# Reading substitutions in a minibinder against a DUF3598 protein

The target is a DUF3598 domain-containing protein from Nostocales, possibly a single domain of the full protein.

Target sequence: MSKQLSDFQVFPKHIGTWSGYWIRIDANAQETDRFEAEVTQNIVDNQWLQTNTYHYADGRTVTNSFVGKVISNDEIEIEAVDVPTWANFTTIAREHGDSIIIFNVWNKATGKLFATEMINLVNNDNKYRTSQSFTEDGQLKGLMLIVEKRIS

The starting binder is a three-helix minibinder of 63 residues: MTQEELLLKTMKEIEPVIQELKKETSDKKLIEKVANKLVDKAARKHGFEPFVAWMFLAVILNK

Co-folded model of the target and the binder:
């Protein structure tokens, strides 16, 4: 029996709304894009609910939503609500210690790791995320650096 | 048109082009380069989030 998500060590600390900069870096360590985004995270009925709203430099705004379900005492499986291509991937997030979440994205068709992201709570109001994504032959496709502050 | 509908429509437009290219060459790096350019162009046009565009690219390449 998995414990309740509200009793997890790290995931509940992320509840709230976060704002920050998302910085895209290519495989040659060059910044290729950056944009602002808000992320709202909550736990409702033992499910993880997350909404990401991205504000691009050209004025466009895009929103994506995610739902997570508990699969063990320290892991959730995440699915996208409104990104149908995400159904081709398995996303599992696991908490570590008091301040770290690592999630991994696996390609269902190939069994290969598509992306990984480490999320570190520096304190209750500040977090960093770093991610790597990979090509189908396992080479680095790019990195993301994300710096977020809690705004509620 | 929703982001979901745009993604599906875009996949139906790009996938045949890549499948035809695969008949003309076995150069995987060339195929990936062409697919990446097509997906990047669509993502800029329709506002797909970069990670979502990378997932889309992976799906196209595995077909």
């Amino acid at each position: 029996m998995s414990k309740q998500l509200s009793d997890f060590q790290v995931f509940p600390k992320h509840i709230g709304t976060w704002s920050g900069y998302w910085i895209r870096i290519d495989a040659n360590a060059q910044e290729t894009d950056r944009f602002e985004a808000e992320v709202t995270q909550n736990i409702v009925d033992n499910q993880w609910l997350q909404t990401n709203t991205y504000h691009y430099a050209d004025g466009r705004t895009v929103t994506n939503s995610f739902v997570g379900k508990v699969i063990s005492n320290d892991e959730i499986e995440i699915e996208a609500v409104d990104v149908p291509t995400w159904a081709n991937f398995t996303t599992i997030a696991r908490e570590h210690g008091d301040s770290i979440i690592i999630f991994n994205v696996w390609n269902k068709a190939t069994g290969k790791l598509f992306a990984t992201e480490m999320i570190n709570l520096v304190n209750n109001d500040n977090k960093y995320r770093t991610s790597q994504s990979f090509t189908e032959d396992g080479q680095l496709k790019g990195l993301m650096l994300i710096v977020e502050k809690r705004i509620s | 048109m929703t982001q979901e509908e745009l993604l599906l429509k875009t996949m139906k437009e790009i996938e045949p082009v890549i499948q035809e290219l695969k008949k003309e060459t076995s150069d995987k790096k060339l195929i990936e380069k062409v697919a990446n350019k097509l997906v990047d162009k669509a993502a800029r046009k329709h506002g797909f989030e970069p990670f979502v565009a990378w997932m889309f690219l992976a799906v196209i390449l595995n077909k």

The target's site combines strands with a short helical stretch around Pro84, Thr85 and Trp86. It offers aromatic side chains, including Phe35, Trp86, Phe89 and Phe114, alongside the charged Arg24 and Lys141. The binder initially makes most of its contacts through helix 3.

All structures and outcomes here are computed predictions, with no experimental confirmation. Each mutant is compared with the parent sequence, meaning the best design so far.

## p.Glu4Leu and p.Val59Leu

Problem: Determine whether predicted binding rises after p.Glu4Leu and p.Val59Leu.

Solution: No, it falls. In the parent sequence, Glu4 in helix 1 rests against target Pro84, and Val59 in helix 3 meets target Asn88 and Phe89. The mutant cannot be placed reliably on the target, and neither substitution can be blamed separately.

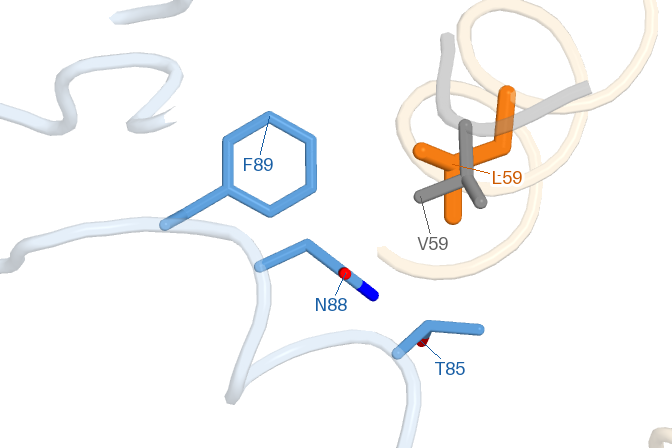
Binder p.Val59Leu beside target Thr85, Asn88 and Phe89, with the old side chain gray, the new one orange and target residues blue. These views use one predicted model apiece and draw its polar contacts as dashes; a bond that most other predictions lack is treated as absent in the text.

## p.Met55Trp

Problem: Does p.Met55Trp improve modelled binding to the target?

Solution: No, it makes it worse. Binder Met55 in helix 3 nestles among target Trp86, Phe89 and Phe114. With tryptophan, no dependable binding arrangement emerges. A flexible methionine may fit between these rings where a bulky, rigid indole cannot.

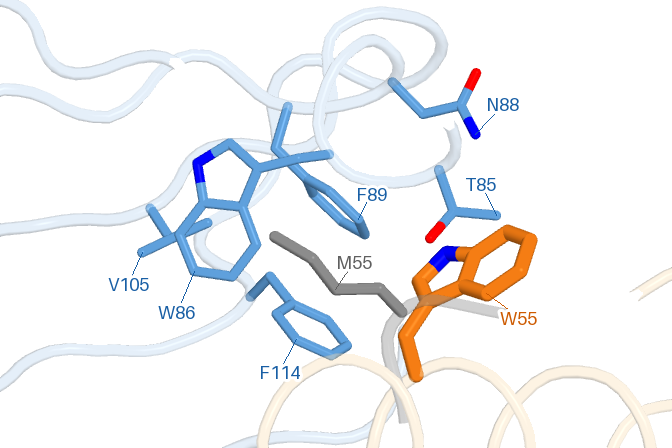
Binder p.Met55Trp with target Trp86, Phe89 and Phe114.

## p.Leu7Met and p.Val52Ile

Problem: If p.Leu7Met and p.Val52Ile were the only differences from the parent sequence, would predicted binding remain the same?

Solution: No, it would increase, and both are carried forward. Binder position 7 in helix 1 gives up its contacts with target Val83 and Pro84. In helix 3, Ile52 keeps valine's contact with target Val83 and also reaches Trp86. Its extra carbon plausibly fills hydrophobic space, although the pairing leaves the credit uncertain.

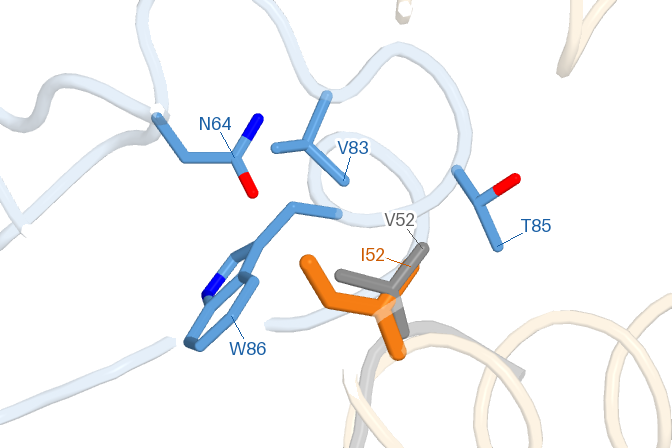
Binder p.Val52Ile with target Val83 and Trp86.

## p.Arg44Gln and p.Glu49Lys

Problem: Could you tell me whether p.Arg44Gln with p.Glu49Lys tends to improve or spoil predicted binding?

Solution: It tends to spoil it, severely. Binder Arg44 in helix 2 has no stable target contact, while loop residue Glu49 grazes target Phe35, Tyr56 and Met144. The mutant's placement is uncertain. Reversing the loop's charge may matter, but such light contacts do not explain the loss.

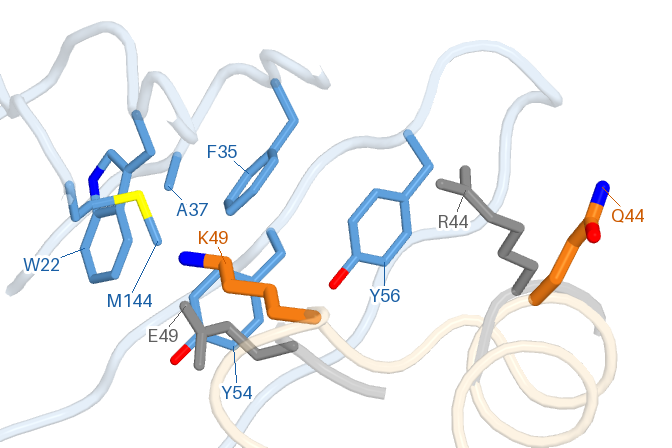
Binder p.Glu49Lys and p.Arg44Gln, laid onto the parent sequence's pose, with target Phe35, Tyr56 and Met144.

## p.Gly47Glu

Problem: Does p.Gly47Glu make this a weaker predicted binder?

Solution: Yes, far weaker. Binder Gly47 lies in the loop before helix 3, brushing target Tyr56 and Arg60, and the mutant has no convincing fit. Glycine allows tight turns and close approaches, so glutamate may strain or crowd this loop despite the nearby positive charge.

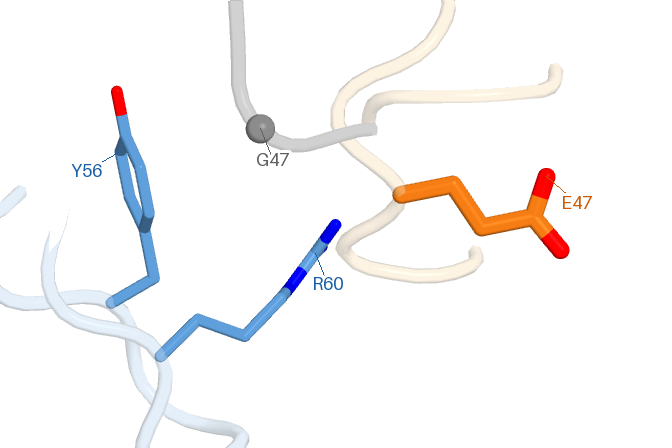
Binder p.Gly47Glu, laid onto the parent sequence's pose, with target Tyr56 and Arg60.

## p.Glu4Ile

Problem: Determine whether computed binding rises after p.Glu4Ile.

Solution: No, it falls sharply. Binder Glu4 lies against target Pro84, whereas isoleucine leaves the complex poorly defined. Leucine here was also part of an unfavorable pair. Glutamate may help stabilize the start of helix 1, where negative charge is generally welcome.

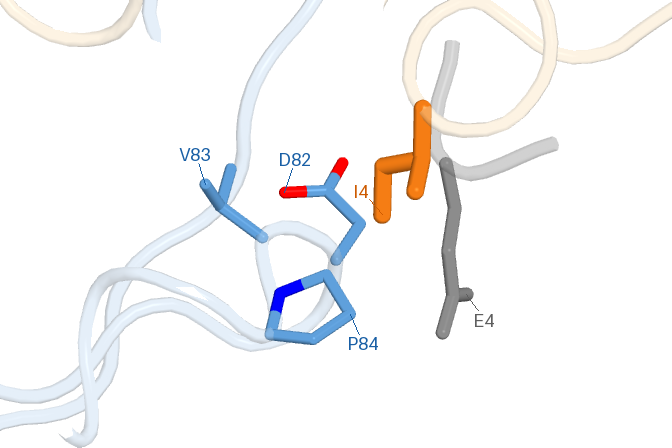
Binder p.Glu4Ile with target Asp82, Val83 and Pro84.

## p.His46Met and p.Leu57Tyr

Problem: Do p.His46Met and p.Leu57Tyr improve predicted binding?

Solution: No, they make it worse. Binder position 46 in helix 2 skims target Arg60 before and after, and position 57 in helix 3 has no lasting target contact either way. Elsewhere, binder Asp40 and Arg44 gain salt bridges to target Arg24 and Asp33, while binder Gln3 and Trp54 lose target Val62 and Ser133, respectively. These mixed shifts offer no clear cause.

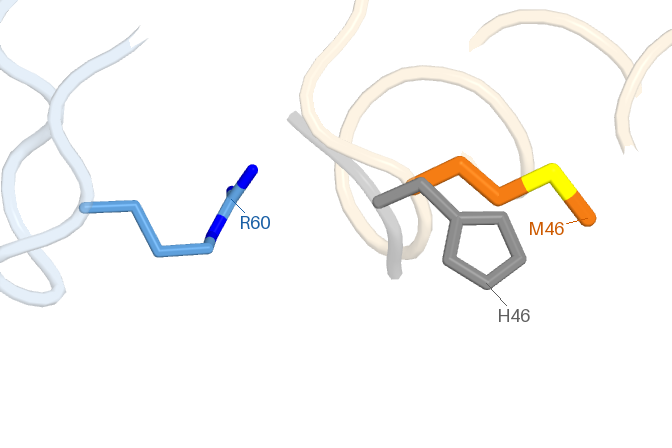
Binder p.His46Met with target Arg60.

## p.Asn36Val and p.Phe48Ile

Problem: If only p.Asn36Val and p.Phe48Ile were introduced, would modelled binding remain the same?

Solution: No, it would decrease. Binder Asn36 in helix 2 hydrogen-bonds to target Lys141, which valine's side chain cannot do. Binder loop position 48 stays in faint contact with target Tyr56. The missing hydrogen bond is a reasonable suspect, though it is not tested alone.

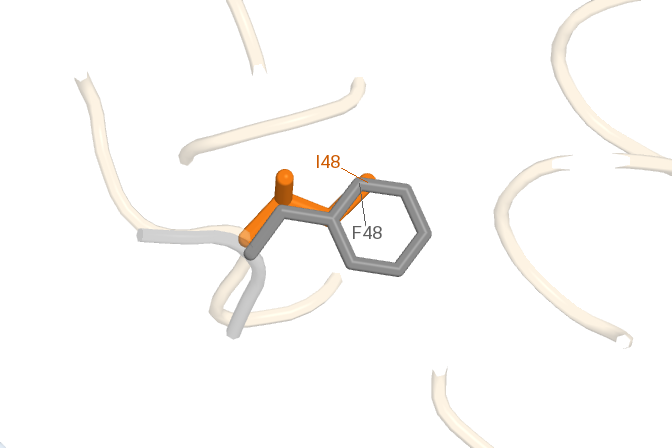
Binder p.Phe48Ile, with no target residue close enough to be drawn.

## p.Asn36Glu and p.Met55Trp

Problem: Please tell me whether p.Asn36Glu with p.Met55Trp tends to improve or spoil predicted binding.

Solution: It tends to spoil it badly. The substitutions alter both the hydrogen-bond partner of target Lys141 and the methionine among the target's aromatic rings. Glutamate could in principle pair with lysine, but no trustworthy complex emerges. Since p.Met55Trp alone harmed an earlier parent sequence, it probably contributes here.

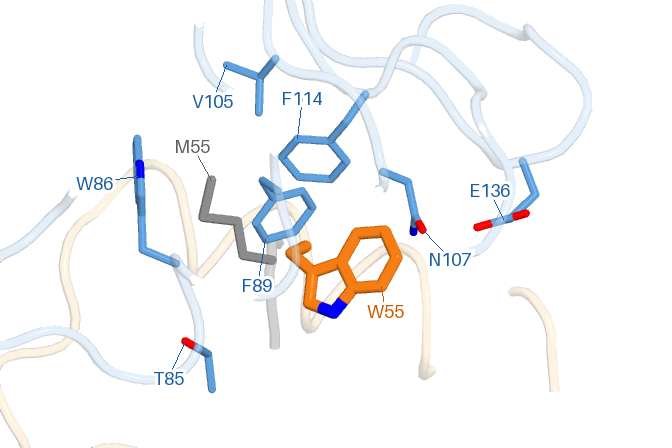
Binder p.Met55Trp with target Trp86, Phe89, Val105 and Phe114.

## p.Met7Leu and p.Leu57Val

Problem: Do p.Met7Leu and p.Leu57Val make this a weaker predicted binder?

Solution: No, a stronger one, and both enter the parent sequence. The restored binder Leu7 lightly touches target Thr85, where methionine had no steady partner. Binder Val57, like leucine before it, makes no consistent target contact. Meanwhile, binder Met1 gains a backbone hydrogen bond to target Thr63, and binder Thr2 and Gln3 meet target Asp82 and Tyr54. The benefit may be indirect, through how the helices settle.

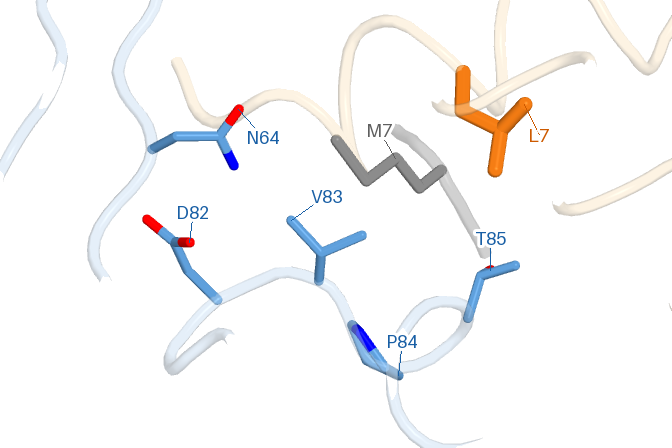
Binder p.Met7Leu with target Val83, Pro84 and Thr85.

## p.Gln3Ser and p.Glu32Asp

Problem: Determine whether expected binding rises after p.Gln3Ser and p.Glu32Asp.

Solution: No, it falls steeply. Binder Gln3 in helix 1 lies against target Tyr54, Val62 and Asn64, with a backbone hydrogen bond to Thr63. Serine only touches Val62 and hydrogen-bonds to Asn64. In helix 2, binder Asp32 retains target Thr135 but loses glutamate's hydrogen bond to the backbone of target Glu136, along with a close approach of like charges. Both side chains shorten, suggesting that reach matters at one or both positions.

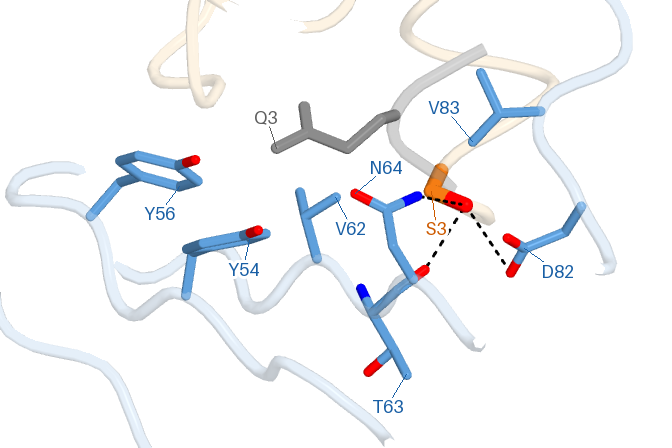
Binder p.Gln3Ser with target Tyr54, Val62, Thr63 and Asn64.

## p.Leu6Lys and p.Lys29Arg

Problem: Do p.Leu6Lys and p.Lys29Arg improve computed binding?

Solution: No, they make it much worse. Binder position 29 in helix 2 keeps its contact with target Asp137 and adds a salt bridge. In helix 1, however, Lys6 loses leucine's glancing contacts with target Arg60 and Val62. A positive charge near that arginine may cost more than the bridge provides.

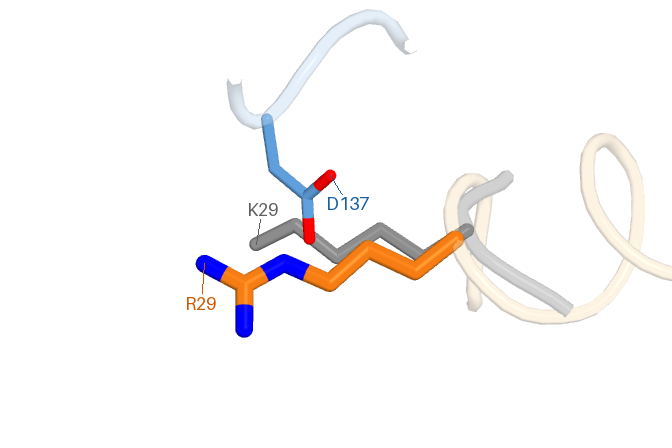
Binder p.Lys29Arg with target Asp137.

## p.Lys29Tyr and p.Trp54Leu

Problem: If p.Lys29Tyr and p.Trp54Leu were the only changes, would predicted binding remain the same?

Solution: No, it would decrease greatly. Binder Lys29 meets target Asp137, and binder Trp54 in helix 3 covers target Ser133 and Lys141. The mutant cannot be positioned with confidence. Leucine may be too small to replace the broad indole, although the tyrosine could also be responsible.

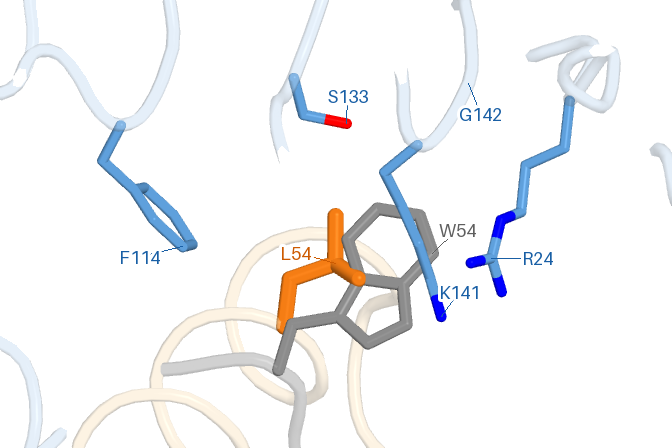
Binder p.Trp54Leu with target Arg24, Ser133 and Lys141.

## p.Thr2Ser and p.Phe51Met

Problem: Could you say whether p.Thr2Ser with p.Phe51Met tends to improve or spoil modelled binding?

Solution: It tends to spoil it, by a wide margin. Near the binder's N-terminus, position 2 loses target Asp82. Binder Phe51 in helix 3 contacts target Trp86, Phe114 and Ala115, whereas methionine keeps Ala115 and trades the others for Phe103. Lost ring-to-ring packing is a plausible cause, but it is not isolated.

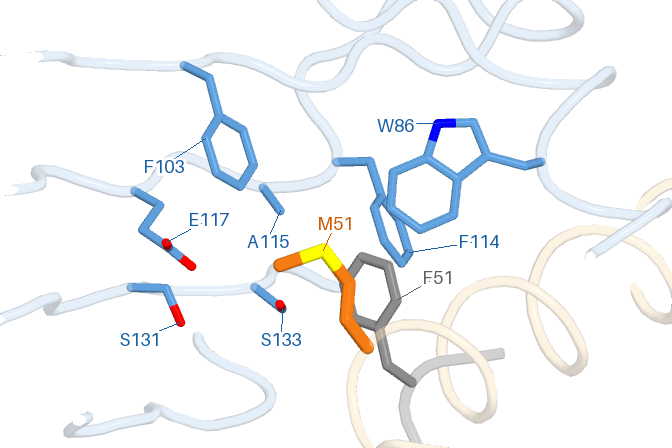
Binder p.Phe51Met with target Trp86, Phe103, Phe114 and Ala115.

## p.Phe56Met

Problem: Does p.Phe56Met make this a weaker predicted binder?

Solution: No, a stronger one, and it is carried forward. In helix 3, binder Met56 only grazes target Thr85, against which phenylalanine packed. Binder Leu7 and Met11 now settle on that threonine, and binder Leu8 on target Pro84, so the slimmer side chain may make room for helix 1. The contacts recently gained by binder Met1, Thr2 and Gln3 disappear, suggesting that they are dispensable.

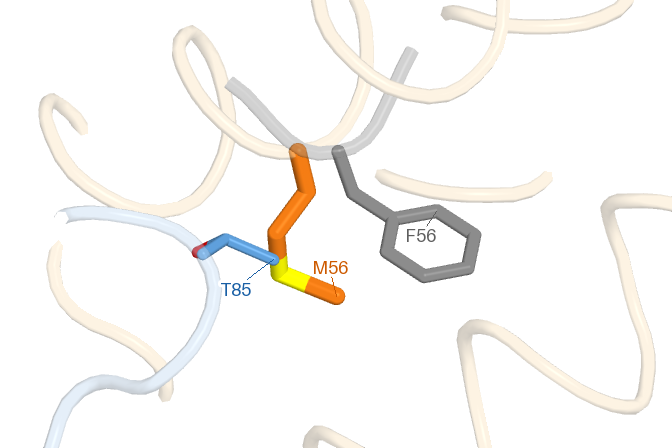
Binder p.Phe56Met with target Thr85.

## p.Leu7Ala

Problem: Determine whether predicted binding rises after p.Leu7Ala.

Solution: No, it falls a long way. Binder Leu7 sits against target Pro84 and Thr85, while alanine holds neither. Binder Met11 also loses target Thr85. A methyl group appears too short to support helix 1 against this patch.

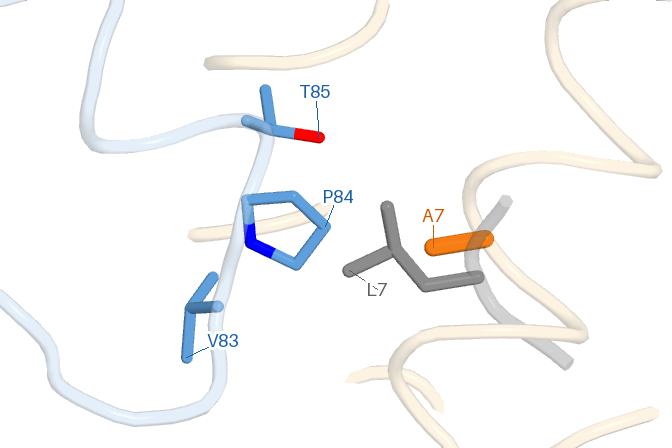
Binder p.Leu7Ala with target Val83, Pro84 and Thr85.

## p.Val59Ala

Problem: Does p.Val59Ala improve modelled binding?

Solution: No, it makes it far worse. Binder Val59 fits against target Thr85, Asn88 and Phe89, but alanine only just reaches Asn88. Removing valine's two methyl groups probably leaves a gap.

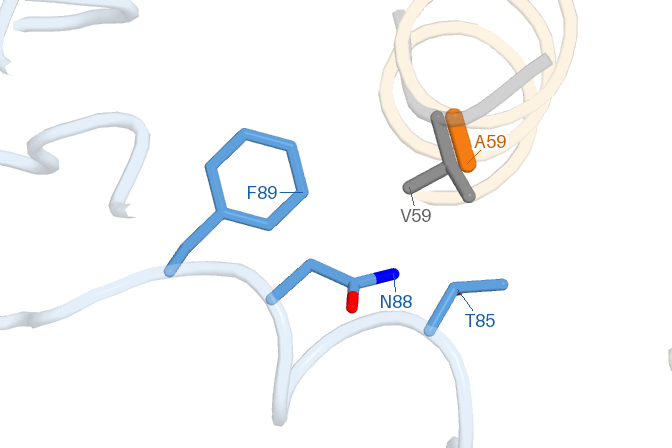
Binder p.Val59Ala with target Thr85, Asn88 and Phe89.

## The resulting design

The best design carries p.Val52Ile, p.Phe56Met and p.Leu57Val, with position 7 back at leucine. It ranks far above the start, and its interface is predicted with confidence.

Final sequence: MTQEELLLKTMKEIEPVIQELKKETSDKKLIEKVANKLVDKAARKHGFEPFIAWMMVAVILNK

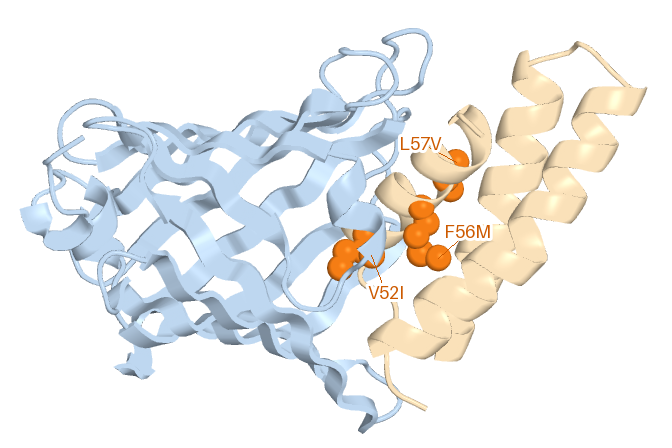
The whole final complex, with the target pale blue, the binder pale orange and side chains that differ from the start as orange spheres.

## What this target wants from a binder

The predictions favor a closely fitted hydrophobic face on helix 3. Aromatic Phe51 and flexible Met55 of the binder meet the target's rings around Trp86 and Phe114. Branched Ile52 reaches target Val83 and Trp86, broad Trp54 covers target Ser133 and Lys141, and compact Val59 sits beside target Phe89. Around target Pro84 and Thr85, the favored binder combination is Glu4, Leu7 and Met56.

At the edges, the predictions favor keeping binder Gly47 in the loop and the polar Gln3, Glu32 and Asn36, the last hydrogen-bonded to target Lys141. Evidence is most direct for binder positions 4, 7, 47, 55, 56 and 59, each changed alone. The other preferences rest on paired substitutions.

In the binder, the predictions argue against alanine at 7 or 59, tryptophan at 55, isoleucine at 4 and glutamate at 47. They also caution against trusting a new salt bridge to make up for packing lost elsewhere.